Fitting a minibinder to a bacterial glutaredoxin

The surface this binder covers is part helix and part beta sheet, with aromatic and aliphatic side chains lying among charged ones. It belongs to a glutaredoxin from Bacillales, and the binder is a helical miniprotein of 64 residues.

Target sequence: MAEVNVILWSREGCQACRQTKAYLKEKGYAYSNIDVEGKDFLRDVLELKYGIRHVPVIEIGRDGVYEAVLDGDPNRIEALLAGYRTEGKPAGV

Starting binder: SAKEHIARSVTDVAARLLKKAKGGKKVSAKEVEDFLKRRFPTADPEMKALFKEVTPAVVARHNN

Predicted complex (target, then binder):
């Protein structure tokens, strides 16, 4: 059974990335980290997916279908997670 | 995993770019791999391996 996945694209030395990691940890949201440091092709992938090359980028989704938070807004993170809980079983069941 | 998500992301992006370049014209695995190498020119062995890994899925997505 697929659960919602949280993917964080981040890099070393990024204060906004550290803030995002702290938020996710504080909330207890498990996430997978994609480290873009020194990997220009990963920034190319972000640009092709979302039109930006900067991090942090948070993707929330499942079964290969993801939506992105490009500005690190916690309200948007919460709104997306709530939508998945409504469509399926709540997290923590 | 992060690696699986990256592969899926590359597959999705490659399929989209290929659709713009080829339309409904079917493609071979060699054409896909050559297309990716031209679009993402790199000597990075990790990236080259990723192109080989995702090529079958890209072919299937495009020709489907």
């Amino acid at each position: 059974m697929a659960e919602v996945n949280v993917i964080l694209w981040s890099r070393e030395g990024c204060q906004a990335c550290r803030q995002t990691k702290a938020y996710l940890k504080e909330k207890g949201y498990a996430y997978s980290n994609i480290d873009v440091e020194g990997k220009d092709f990963l920034r190319d992938v972000l640009e092709l997916k979302y039109g930006i090359r900067h991090v942090p980028v948070i993707e929330i989704g499942r079964d290969g279908v993801y939506e992105a938070v490009l500005d690190g807004d916690p309200n948007r993170i919460e709104a997306l997670l709530a939508g998945y809980r409504t469509e399926g079983k709540p997290a923590g069941v | 995993s992060a690696k699986e998500h990256i592969a899926r992301s590359v597959t999705d992006v490659a399929a989209r770019l290929l659709k713009k370049a080829k339309g409904g014209k079917k493609v071979s695995a060699k054409e896909v791999e050559d297309f990716l190498k031209r679009r993402f020119p790199t000597a990075d062995p990790e990236m080259k391996a990723l192109f080989k890994e995702v090529t079958p899925a890209v072919v299937a997505r495009h020709n489907n």

Each mutant is built on, and compared with, the best binder so far, called the working design. All structures, and all gains, losses and neutral effects, are computed estimates rather than measurements.

What does Ala2Leu do at the start of the binder's first helix, where alanine only grazes target Ser32, Asn33 and Ile34?

Prediction: The mutant underperforms in silico. Leucine rests against target Ser32 and Ile34, but binder His5 stops packing against target Glu59. In this pose, the local gain may come at a neighbor's expense.

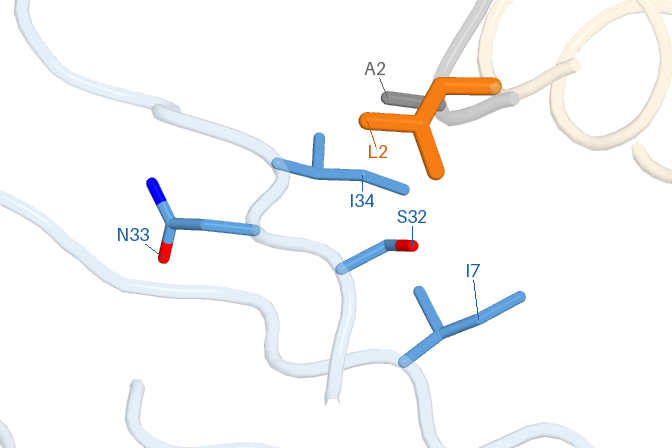
Ala2Leu beside target Ile7, Ser32, Asn33 and Ile34, with the old side chain gray, the new one orange and target residues blue. These views use one predicted model apiece and draw its polar contacts as dashes; the description keeps to bonds found in a majority of the models.

Does Thr42Lys matter, in a binder loop position with no lasting target contact?

Prediction: It is expected to be harmless. Lysine finds no partner either, though binder Asp44 now meets target Phe41. Having brought no gain, the substitution is not kept.

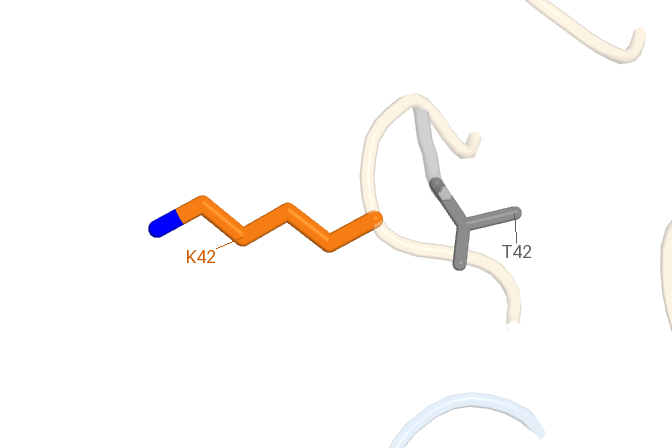
Thr42Lys, with no target residue near enough to draw.

Arg16, in the binder's first helix, hydrogen-bonds to the backbone of target Leu48. What follows from Arg16Ala?

Prediction: The computed stability of the complex stays about the same. Alanine loses the contact, which suggests that the bond adds little, perhaps because water can take its place.

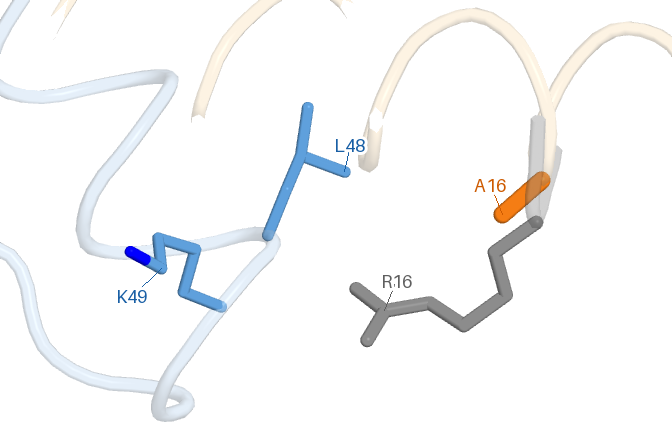
Arg16Ala near target Leu48 and Lys49.

How about Arg8Gln, where the first-helix arginine lies against target Gly64?

Prediction: The mutant performs much like the working design in silico. Glutamine keeps no regular contact with the target, so the touch on Gly64 appears dispensable.

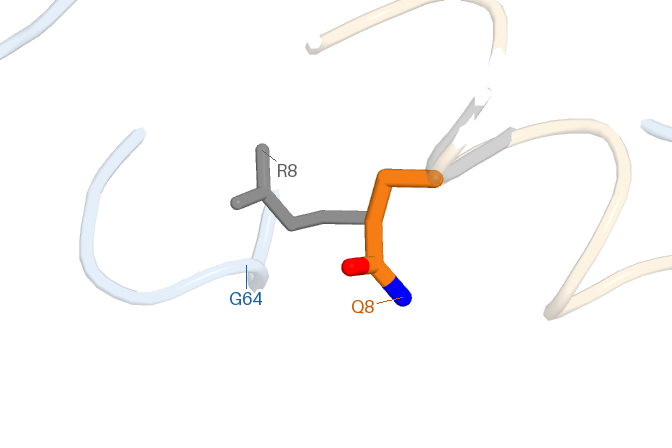
Arg8Gln beside target Gly64.

Leu50, in the binder's third helix, just brushes target Phe41. What is the effect of Leu50Lys?

Prediction: The substitution is predicted to be harmless. Lysine does not engage the target, and the original contact was probably too slight to be missed.

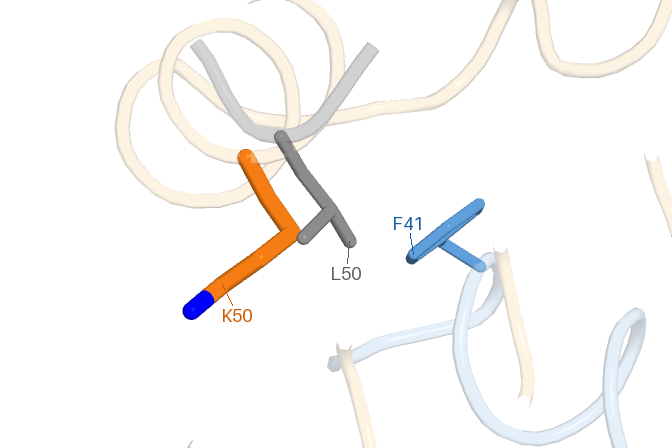
Leu50Lys near target Phe41.

Ser9, in the binder's first helix, packs against target Lys49 and hydrogen-bonds to it. What happens with Ser9Leu?

Prediction: It is predicted to destabilize the complex. Leucine reaches target Trp9, Val45 and Lys49, but the hydrogen bond is gone, and binder Arg16 now sits near the likewise positive Lys49. The added packing probably cannot pay for those polar costs.

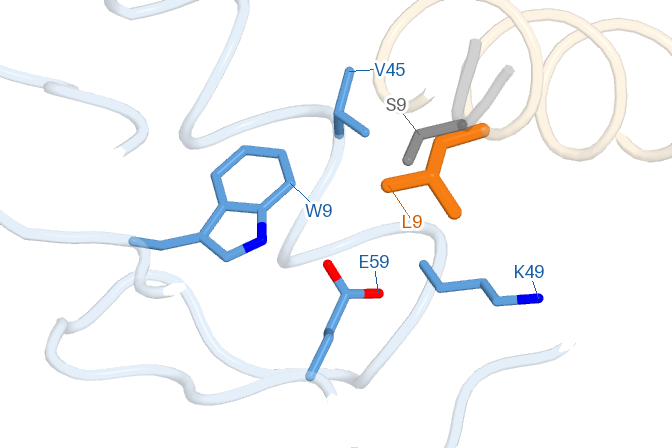
Ser9Leu among target Trp9, Val45, Lys49 and Glu59.

What does Ala21Glu do farther along the first helix, where alanine has no regular partner on the target?

Prediction: The mutant outperforms the starting binder in silico and becomes the working design. Glutamate also stays clear of the target, but the pose shifts. Binder Ala2 settles against target Ile34, and binder Ile6 trades target Leu42 for Trp9 and Phe41. Packing is lost between binder His5 and target Glu59, and between binder Arg8 and target Gly64. The new aromatic neighbors of Ile6 may account for the gain, though the contacts do not explain how the glutamate brings this about.

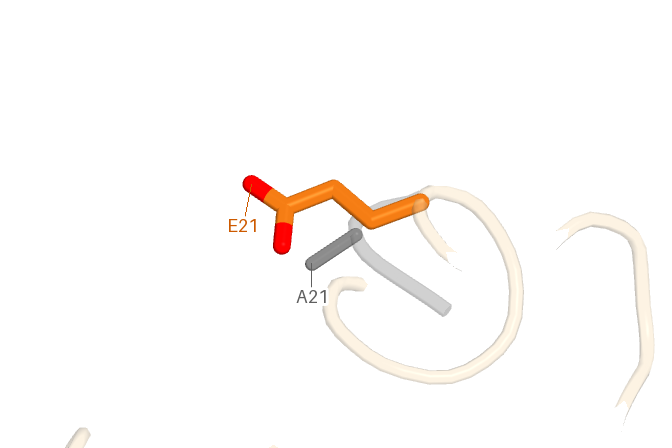
Ala21Glu, with the old binder laid onto the new pose and no target residue close enough to draw.

Val10, in the binder's first helix, rests on target Val45. How does Val10Ile, one carbon larger, fare?

Prediction: It is predicted to be harmful, even though isoleucine touches target Leu48 and Lys49 as well as Val45. The contacts alone give no reason; the space may simply fit valine better.

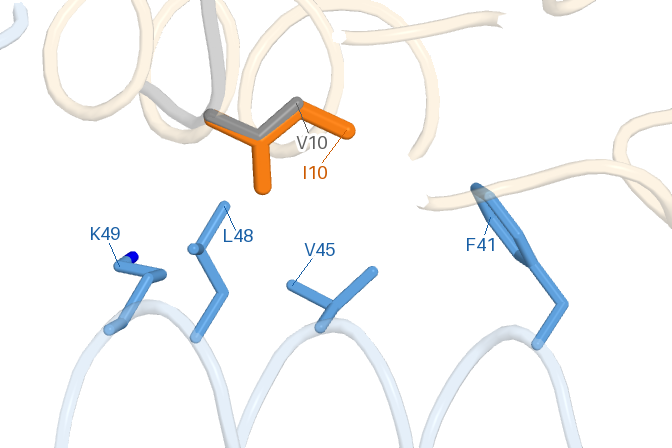
Val10Ile facing target Phe41, Val45, Leu48 and Lys49.

What comes of Leu17Met, where the first-helix leucine makes only glancing contact with target Leu48?

Prediction: The modelled effect is neutral. The flexible methionine lies more fully against Leu48, but that extra contact appears to be worth little.

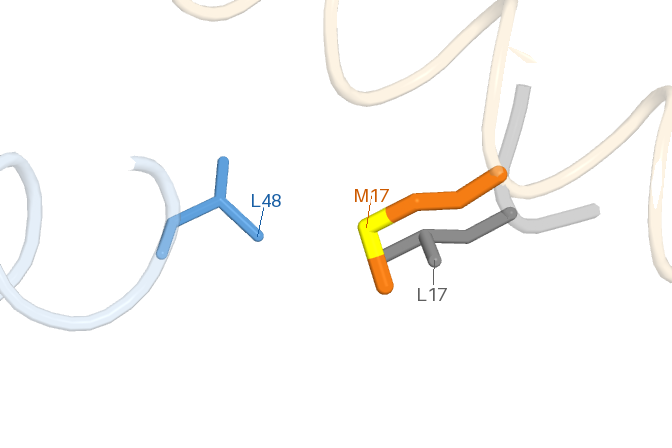
Leu17Met beside target Leu48.

His5, in the binder's first helix, lies against target Ile7 and Tyr66 and hydrogen-bonds to target Glu59. What does His5Leu do?

Prediction: It is predicted to destabilize the complex severely. Leucine cannot make the hydrogen bond and hardly reaches Ile7 or Tyr66. Packing also lapses between binder Ala2 and target Ile34, and between binder Ser9 and target Lys49. This part of the sheet seems to need a flat ring with a polar group.

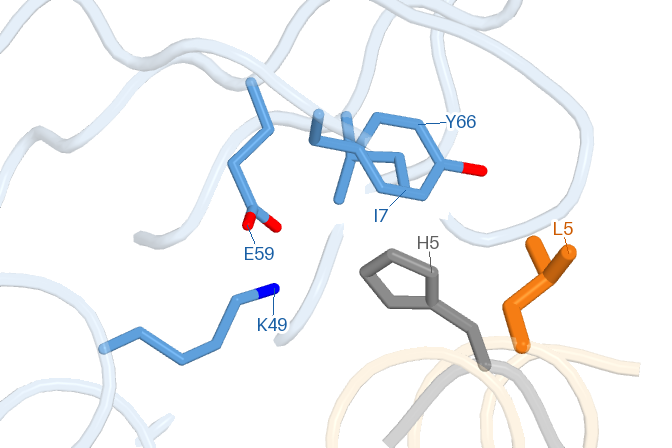
His5Leu among target Ile7, Lys49, Glu59 and Tyr66.

Next door, binder Ile6 nestles among target Trp9, Phe41 and Val45. What is the result of Ile6Leu, a swap between isomers?

Prediction: The mutant underperforms by a wide margin in silico. Leucine keeps only Trp9, and binder Phe35 comes away from target Leu48. With size and hydrophobicity nearly unchanged, the likely cause is shape, since isoleucine branches closer to the backbone.

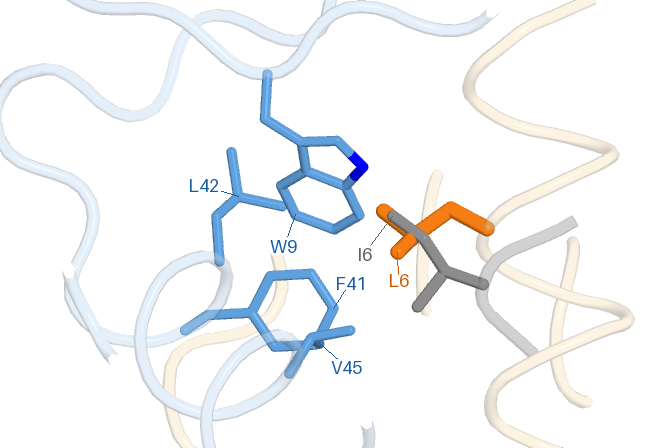
Ile6Leu with target Trp9, Phe41, Leu42 and Val45.

And Ile6Trp, which replaces the same isoleucine, lodged against target Trp9, Phe41 and Val45, with a double ring?

Prediction: This is predicted to be very harmful. Tryptophan leaves all three partners for target Ile34, and the pose moves. Binder Ala2 switches from target Ile34 to Ile7, and binder Val10 and Val13 pick up target Phe41, while binder Phe35 and Phe40 lose target Leu48 and Asp44, respectively. The ring is probably too bulky for isoleucine's niche.

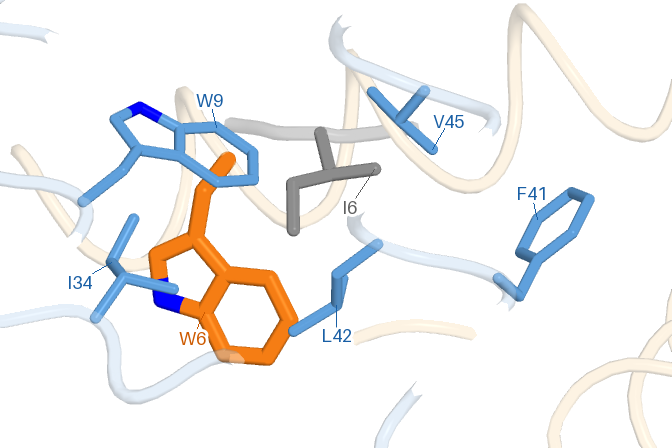
Ile6Trp with target Trp9, Ile34, Phe41, Leu42 and Val45.

In the working design, the binder's loop residue Thr42 now skims target Asp40, Phe41 and Asp44. What does Thr42Asp change?

Prediction: Very little, in silico. Aspartate makes no lasting contact and may keep its distance from the two target acids. Neither charge tried here seems to matter much.

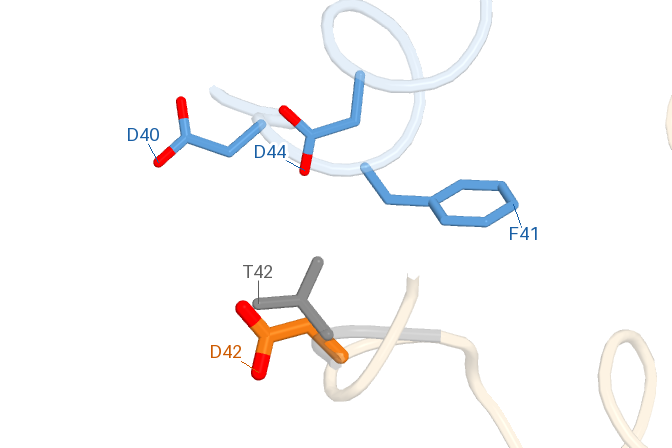
Thr42Asp near target Asp40, Phe41 and Asp44.

Ala43, in the same binder loop, sits against target Phe41. How does Ala43Tyr compare?

Prediction: It is predicted to be harmful. Tyrosine still touches Phe41 but gains no other partner. The contacts leave the loss unexplained, though a large ring may be awkward to accommodate in this loop.

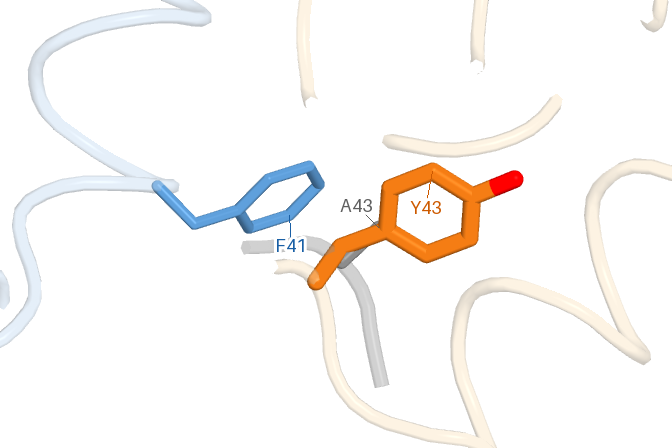
Ala43Tyr beside target Phe41.

Binder Ala2 now rests on target Ile34. What does Ala2Leu do in this setting?

Prediction: This time it is predicted to stabilize the complex, and the working design becomes Ala2Leu/Ala21Glu. Leucine spans target Ile7, Ser32 and Ile34 with no contact lost elsewhere. The shift that came with Ala21Glu probably positions it to cover more of the sheet, so the same substitution can have opposite effects in different backgrounds.

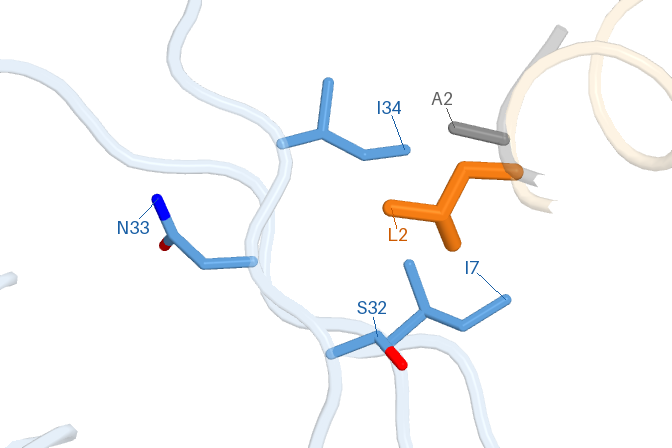
Ala2Leu beside target Ile7, Ser32, Asn33 and Ile34.

Phe51, in the binder's third helix, meets the ring of target Phe41. What follows from Phe51Ile?

Prediction: The mutant badly underperforms in silico. Isoleucine falls out of contact with the target. Binder Ile6 also loses target Trp9 and Val45, and binder Val10 loses target Leu48. New contacts, from binder Ile6 to target Leu42 and binder Val13 to target Lys49, do not compensate. Phenylalanine may both cover Phe41 and help seat the first helix.

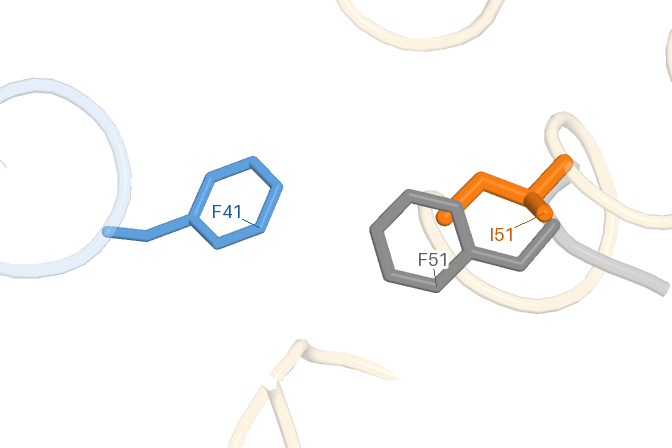
Phe51Ile near target Phe41.

What about His5Tyr, at the binder histidine that touches target Ile7 and Tyr66 and hydrogen-bonds to target Glu59?

Prediction: It is predicted to be harmless, and histidine stays. Tyrosine lies against target Ile7, Glu59 and Tyr66 and hydrogen-bonds to target Lys49 and Glu59. Set beside the leucine result, this supports a preference for a ring that can hydrogen-bond.

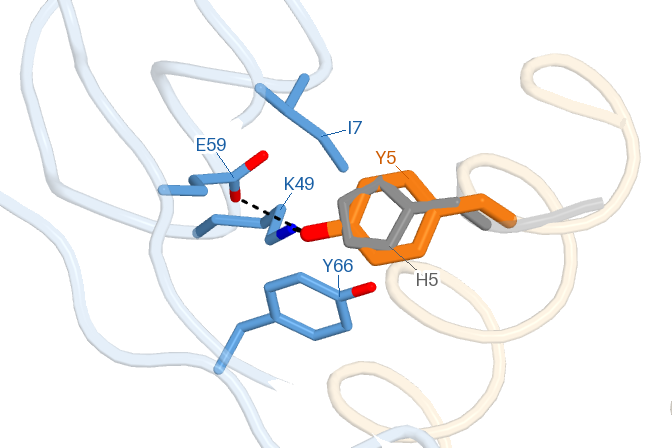
His5Tyr among target Ile7, Lys49, Glu59 and Tyr66.

Arg39, in the binder's second helix, leans on target Leu48. What is the effect of Arg39Leu?

Prediction: It is predicted to destabilize the complex. Leucine also touches Leu48, so packing offers no clear explanation. Arginine's positive charge may suit the nearby target Asp44 and Glu47, even without a salt bridge.

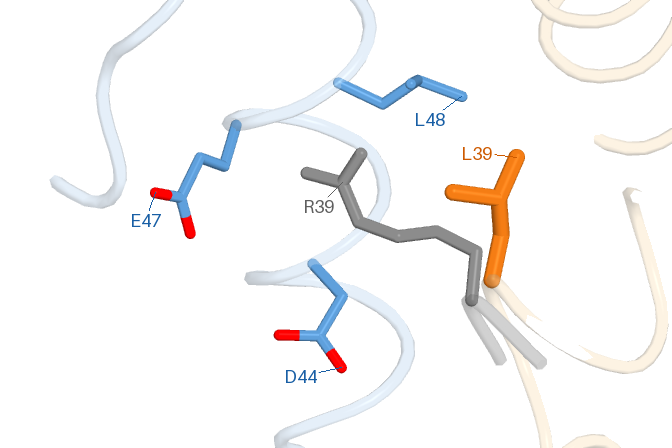
Arg39Leu near target Asp44, Glu47 and Leu48.

The binder's loop residue Phe40 contacts target Phe41, Asp44, Val45 and Leu48. What happens with Phe40Val?

Prediction: The substitution is predicted to be helpful and is kept. Valine holds on to Phe41, Asp44 and Val45 but gives up Leu48. Binder Thr42 replaces Ala43 against target Phe41, and binder Val13 replaces Val10 against target Lys49. The smaller side chain may let the loop settle more comfortably on the target helix.

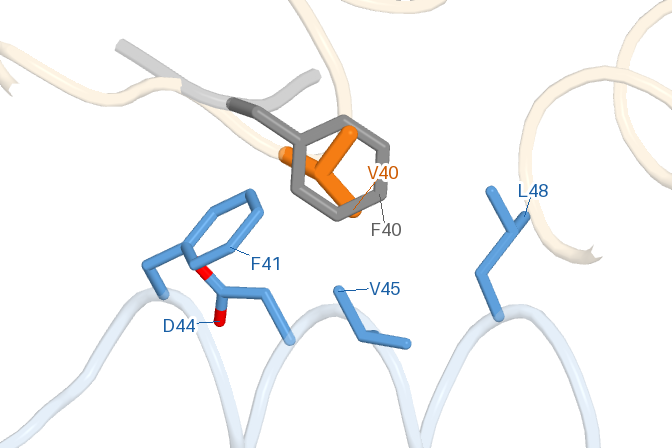
Phe40Val facing target Phe41, Asp44, Val45 and Leu48.

The best design overall is Ala2Leu/Ala21Glu/Phe40Val. It far outperforms the starting binder in silico, and its interface is predicted with confidence.

Final binder: SLKEHIARSVTDVAARLLKKEKGGKKVSAKEVEDFLKRRVPTADPEMKALFKEVTPAVVARHNN

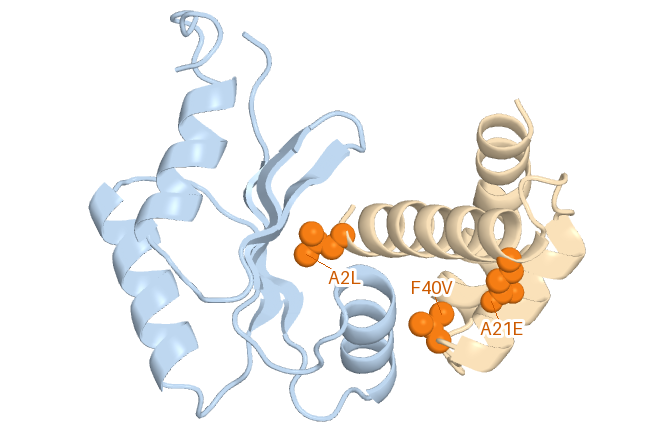
The final complex, with the target pale blue, the binder pale orange and the side chains that differ from the start as orange spheres.

Over the target's sheet, the predictions favor leucine at binder position 2, once Glu21 is present, and a hydrogen-bonding ring, histidine or tyrosine, at position 5 facing target Glu59. They favor isoleucine at position 6, where it bridges target Trp9 and Ile34 in the sheet and Phe41 and Val45 in the helix.

Along the target's helix, they favor serine at binder position 9 to hydrogen-bond with target Lys49, compact valines at 10 and 40 around target Val45, arginine at 39 beside target Leu48, and phenylalanine at 51 on target Phe41. Binder positions 8, 16, 17, 42 and 50 tolerate the substitutions tried.

The predictions argue most strongly against leucine at binder position 5, leucine or tryptophan at 6, and isoleucine at 51. They also discourage extra bulk at 9, 10 and 43, and trading the arginine at 39 for leucine. On this surface, they favor side chains that fit closely over ones that are merely larger or more hydrophobic.